# Shaping a minibinder for a HepT-like protein

The binder covers a largely helical surface of a HepT-like domain-containing protein from Halanaerobium, where aliphatic and aromatic side chains lie among charged and polar ones. The binder itself is a helical miniprotein of 63 residues.

Target sequence: MTERGILTFIAKIEDELTELDQLKDRIQTVWGKYKINGDEFYLDSVALNLHGLYSGFEKIFLEVAKEIDENIPEGSSWHKELLDQMALKIKNLRPALISKESRDILDEYRAFRHIVRNVYANKYSDKKISILLDNFSNEYSKVKKEIQDFLNFLEEDID

Starting binder: MESLEEFARRLARSPKFRKYQRELYGEDADYSEEELVRWVLRLLRSADDEDEFIRYFEEKFLQ

The two are predicted to dock like this:
């Protein structure tokens, strides 16, 4: 990848992280309202935004797989394989994008990705959402920092 | 056939959908059309069944 290609890639990821910060804030706002009044109206929105949050991280992972690894998982398990790939150090190519701990954290959000079906069918429990969000701000910040550290690694390699 | 972006934009322009956003985030929440389009597209991008998402939004905000 050329120097311009790396800078463009970094800009795309940073732009997505800015959008993800907005989703984080939306989740916290609506979850806070749900915790105050118990209105199931807010619960659907939390679930939709959690799906959107994982979709945003997954977009970042697809860019890494495409532009750096040149290997995009295919088949019925591609969501999990993509996530697992991001936690790998690839010798002579790149460090891990995320830690094993962050991979495990994100795997819970990936599994919750089927929330569209649950929202549509009204078949989810606030207990599952509460478990996901118990340490949400810290977990989000950890994953974001690891991605930012990876971008710094790429930028330093240009120099 | 309507593209996902055309659908997202139609949804983002819906008065019912905009009212829903204000109810969730406050009456002074003023998300731009483009912000709402990006939000909708993000949901659809990783969906296992995009048509179920589209049907859900159509029934709730566009009918």

All structures and changes in binding here are computed rather than measured. Each design adds mutations to the parent sequence, meaning the best binder up to that point.

## Design 1

Q: Would you expect E52V/F53L to help this binder engage the target?

A: Yes, it is predicted to help. In binder helix 4, V52 makes no steady contact, and L53 only grazes target L48, where F53 lay against L48, H51 and V116. These thinner contacts do not explain the gain, though elsewhere binder Y56 acquires a hydrogen bond to target D44. Both mutations carry forward.

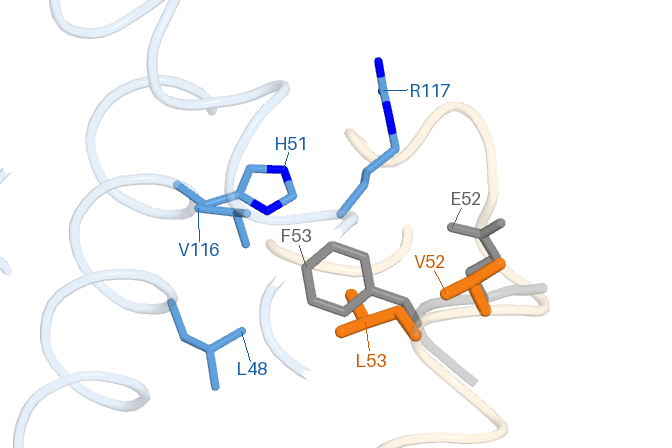
E52V/F53L near target L48, H51, V116 and R117, with old side chains gray, new ones orange and target residues blue. These views use one predicted model apiece and draw its polar contacts as dashes; the text follows the consensus of the predictions, so the two can differ.

## Design 2

Q: I'm curious: does Y20L/G26W/R45E/A47S leave the target bound more firmly than the parent sequence does?

A: No, far less firmly, by prediction. In the parent, Y20 of helix 2 rests on target F41, while the three loop positions contribute little contact. The variant cannot be placed reliably on the target, so the cause remains open.

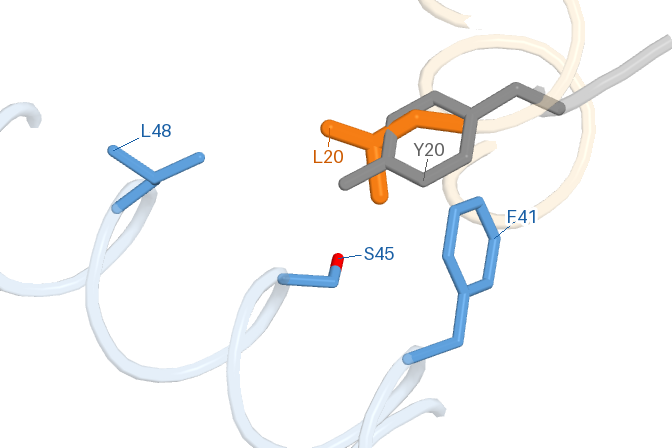
Y20L beside target F41, S45 and L48.

## Design 3

Q: Consider E23F/R38H/R42Y/L43I. Does it raise, lower or preserve binding?

A: It raises predicted binding greatly. In binder helix 2, F23 covers target D39, F41 and Y42, where glutamate met only F41. In helix 3, H38 and Y42 replace the arginines' salt bridges with hydrogen bonds and packing against target E19 and E16, respectively. Binder I43 keeps target L48 but leaves H51. Broader coverage by rings may explain the gain, and all four mutations join the parent sequence.

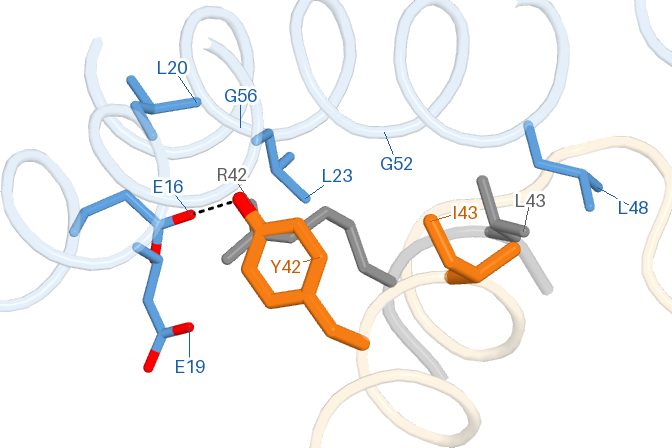
R42Y/L43I among target E16, E19, L23, L48 and G52.

## Design 4

Q: Is Y20A/F23I harmful or helpful?

A: Very harmful, the prediction suggests. Alanine removes the binder tyrosine that leaned on target F41 and hydrogen-bonded to the backbone of F41 and S45. The pose shifts, with A20 against target S45 and I23 against target V30, F41, Y42 and S45. The rings of helix 2 may help set the binder's position. The parent stays.

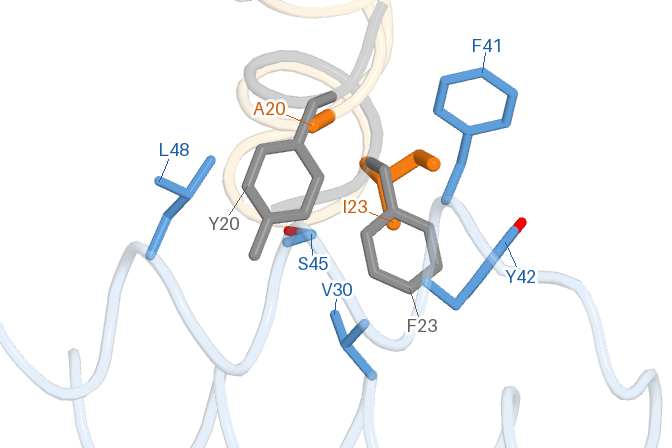
Y20A/F23I near target V30, F41, Y42 and S45, with the parent laid onto the new pose.

## Design 5

Q: Would D48H/Y56F likely compromise the binder's hold on the target?

A: Yes, the modelled hold weakens severely. Binder loop residue 48 moves from target H114 to W78 and H79. In helix 4, F56 still lies against target D44 but lacks the hydroxyl to hydrogen-bond with it. Losing either that bond or the loop's negative charge could be responsible, and neither mutation is kept.

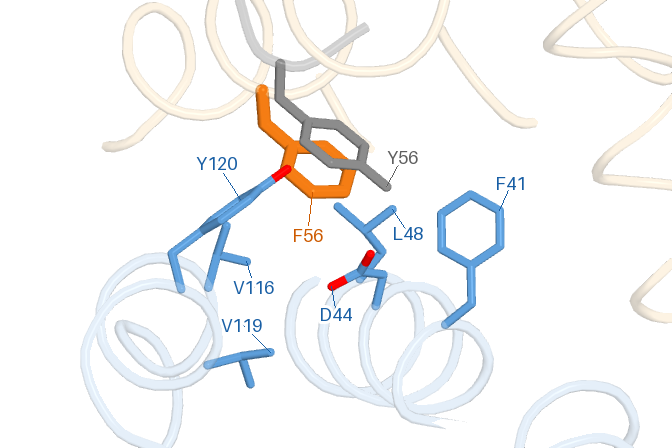
Y56F with target D44, L48, V119 and Y120.

## Design 6

Q: Judge the Y31M/E59Q variant: does binding drop?

A: Yes, predicted binding drops steeply. Binder loop residue 31 skims target R26 either way. In helix 4, Q59 gives up glutamate's hydrogen bond and packing with target Y120, and binder D48 and D49 lose touch with target H114. A carboxylate may accept the tyrosine's hydrogen bond better than an amide, although Y31M could share the blame.

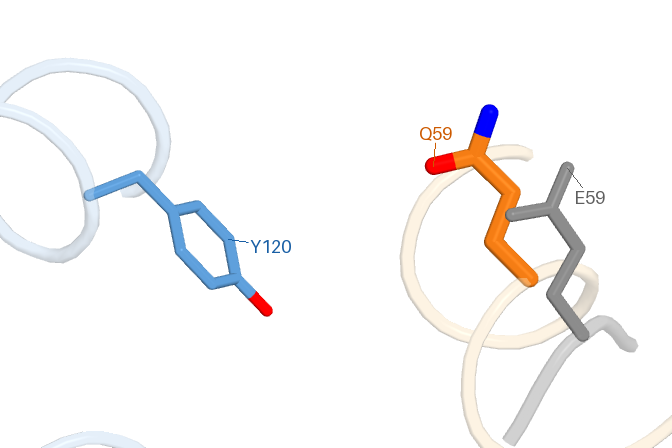
E59Q next to target Y120.

## Design 7

Q: Would you expect D48Q/L53F to help the binder engage?

A: No, it is expected to hinder engagement. Restoring binder F53 extends contact from target V116 to L48, H51 and R117, while Q48 exchanges packing on target H114 for a hydrogen bond to H79. Binder D49, however, loses target H114 and V116. Disturbing this loop may cost more than the larger ring earns.

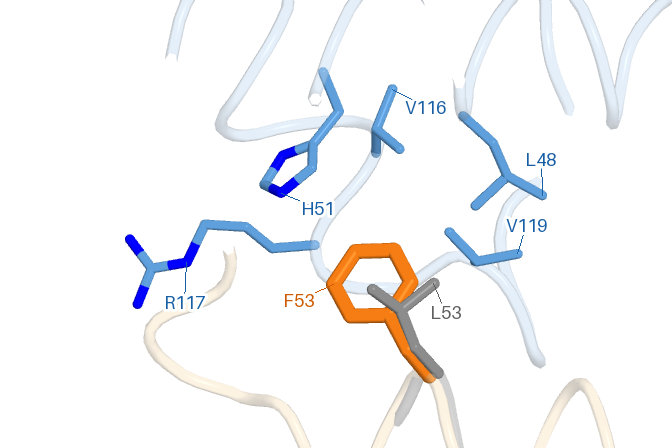
L53F among target L48, H51, V116 and R117.

## Design 8

Q: I'd appreciate your insight: is the target held more firmly with W39Y/S46Y?

A: No, the computed hold is much looser. In binder helix 3, Y39 keeps tryptophan's contact with target R26 and hydrogen bond to N49, but touches L23 instead of L48. Loop residue 46, formerly brushing target H51 and S55, now reaches K59 and L62. The smaller ring at 39 or the added bulk at 46 may seat the binder less well.

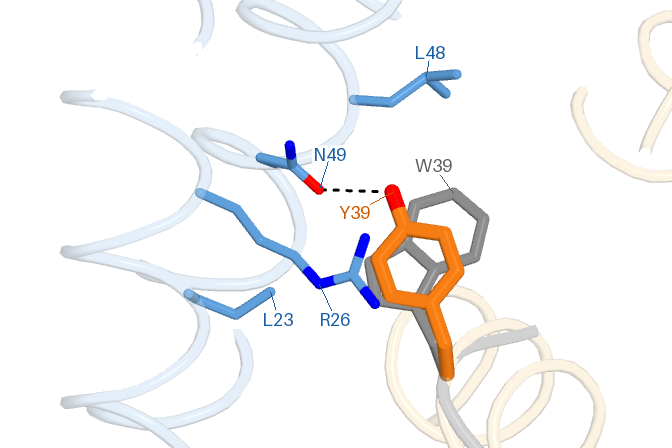
W39Y with target L23, R26, L48 and N49.

## Design 9

Q: Consider Y25F/Y31F. Does binding rise, fall or stay level?

A: It falls sharply in the prediction. The parent's Y25, in helix 2, nestles against target R26, T29 and V30, and its Y31 just reaches R26. Only hydroxyl groups are removed, yet no dependable pose emerges, leaving no new contacts to explain the loss.

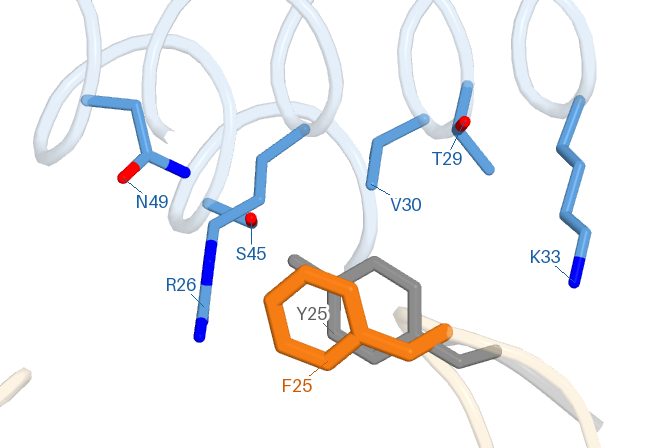
Y25F laid onto the parent's pose, near target R26, T29, V30, S45 and N49.

## Design 10

Q: Is F23L/I43F harmful or helpful?

A: Strongly harmful, as modelled. Binder L23 retains target F41 and gains a backbone hydrogen bond to K33, but lets go of D39 and Y42. Binder F43 spreads beyond target L48 to L23, N49 and G52. Touching more residues need not mean fitting better: the new ring may crowd helix 3 while helix 2 loses coverage.

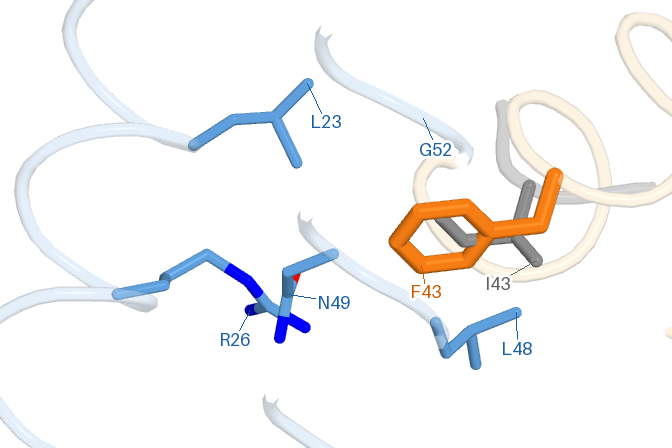
I43F amid target L23, L48, N49 and G52.

## Design 11

Q: Would Y25F/V52R likely compromise the binder's grip?

A: Yes, a large loss is predicted. Binder residue 52 meets target Y120 as either valine or arginine. F25 keeps target R26 but loses T29 and V30, and its neighbour L24 parts from target V30, K33 and Y42. Together with design 9, this casts suspicion on Y25F, though it is never tested alone.

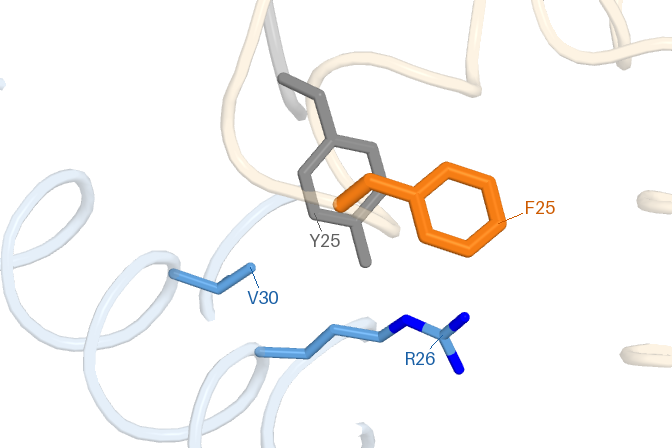
Y25F beside target R26 and V30, with the parent laid onto the new pose.

## Design 12

Q: Judge Y31F/A47P: does binding to the target drop?

A: No, predicted binding climbs. Binder F31 grazes target R26 just as tyrosine did. P47 settles against target W78, where alanine had no steady partner, and nearby binder D49 gains contact with target H51. Proline may both stiffen the loop and offer a nonpolar face to the tryptophan. Both mutations enter the parent sequence.

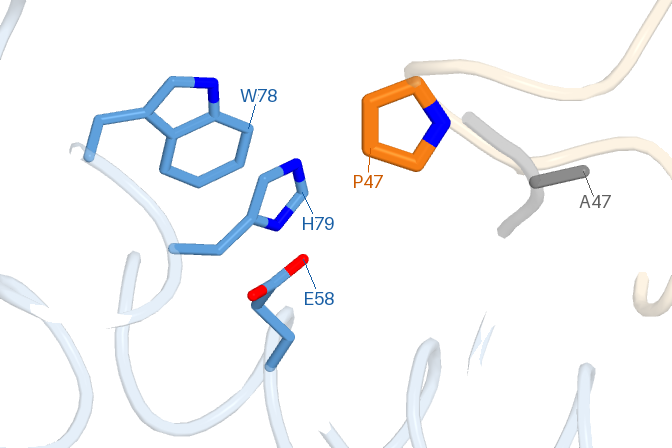
A47P near target E58, W78 and H79, with the earlier binder laid onto the new pose.

## Design 13

Q: Would you expect Y20W/H38N to improve engagement?

A: No, modelled engagement weakens. Binder W20 spreads over target F41, D44, S45 and L48 but forfeits tyrosine's hydrogen bonds to the target backbone. Binder N38 still hydrogen-bonds to target E19, without histidine's packing. The extra ring surface apparently fails to repay these losses.

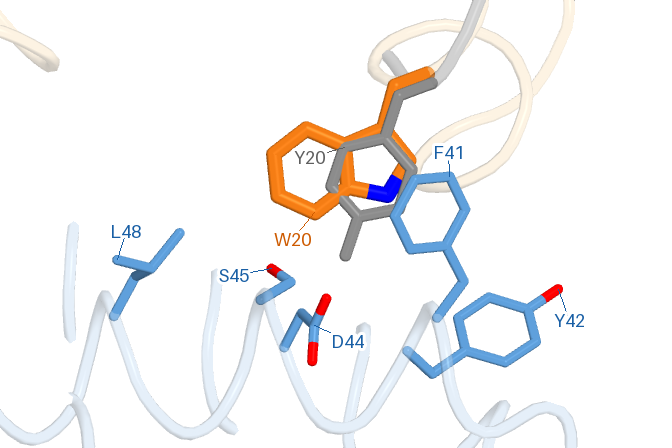
Y20W against target F41, D44, S45 and L48.

## Design 14

Q: I'm curious whether F23D/K60R binds the target more firmly than the parent sequence.

A: No, less firmly, according to the computation. Binder D23 keeps only target F41, losing D39 and Y42. In helix 4, R60 trades lysine's contact with target F41 for a salt bridge to D44. A short acid probably suits position 23 poorly, since it covers little aromatic surface and brings negative charge toward target D39.

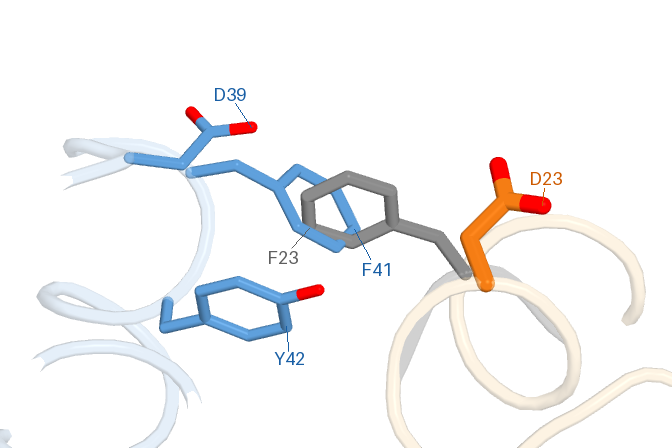
F23D facing target D39, F41 and Y42.

## Design 15

Q: Consider L24Y/D49N. Does it raise, lower or preserve binding?

A: It lowers predicted binding substantially. Binder Y24, in helix 2, touches target F41 in place of V30. In the loop, N49 hydrogen-bonds to target H51 but loses aspartate's salt bridge to R117, hydrogen bond to H114 and packing on V116. Both the added bulk and the missing charge are plausible causes.

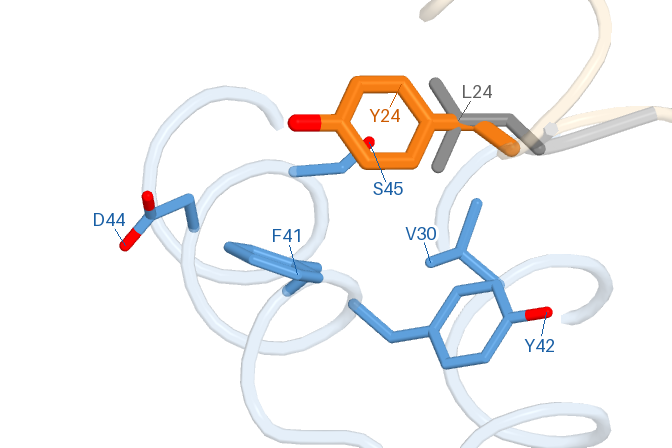
L24Y among target V30, F41, Y42 and S45.

## Design 16

Q: Is D48E/K60R harmful or helpful?

A: Neither, apparently: predicted binding is about the same. Binder E48 preserves the hydrogen bond to target H79 but loses the salt bridge to R113 and contact with H114. Binder R60 again leaves target F41 to pair with D44. The changes may offset each other, and the parent sequence stands.

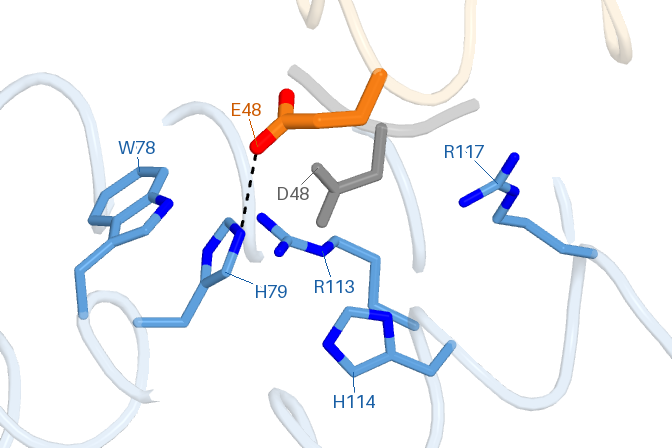
D48E near target W78, H79, R113 and H114.

## What this target wants from a binder

The best overall is design 12, which carries E23F/Y31F/R38H/R42Y/L43I/A47P/E52V/F53L and is predicted to bind far better than the start, with a confidently modelled interface.

Final binder: MESLEEFARRLARSPKFRKYQRFLYGEDADFSEEELVHWVLYILRSPDDEDVLIRYFEEKFLQ

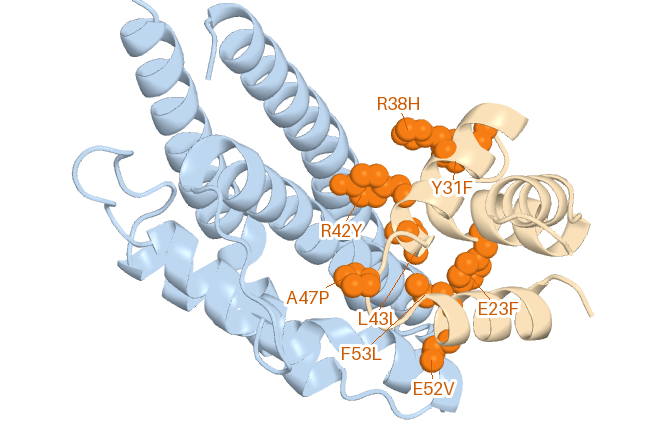
The whole final complex, with the target pale blue, the binder pale orange and side chains that differ from the start as orange spheres.

Because the mutations come in groups, preferences at single positions are inferences. In binder helix 2, the predictions favor aromatic rings around target F41: tyrosine at 20, which also bonds to the target backbone, and phenylalanine at 23. Binder L24 and Y25 cover the adjoining surface around target V30.

In helix 3, they favor hydrogen-bonding rings, H38 and Y42, opposite target E19 and E16, with binder W39 and a compact I43 on target L48. The following loop does best with proline at 47 against target W78, and acids at 48 and 49 facing target H79, R113, H114 and R117. In helix 4, modest aliphatic side chains suit 52 and 53, while Y56 and E59 supply hydrogen bonds to target D44 and Y120, respectively.

The predictions disfavor designs that remove the binder's rings at 20 or 23, strip the hydroxyl from 25 or 56, neutralize 48, 49 or 59, or add bulk at 20, 24, 43 or 46.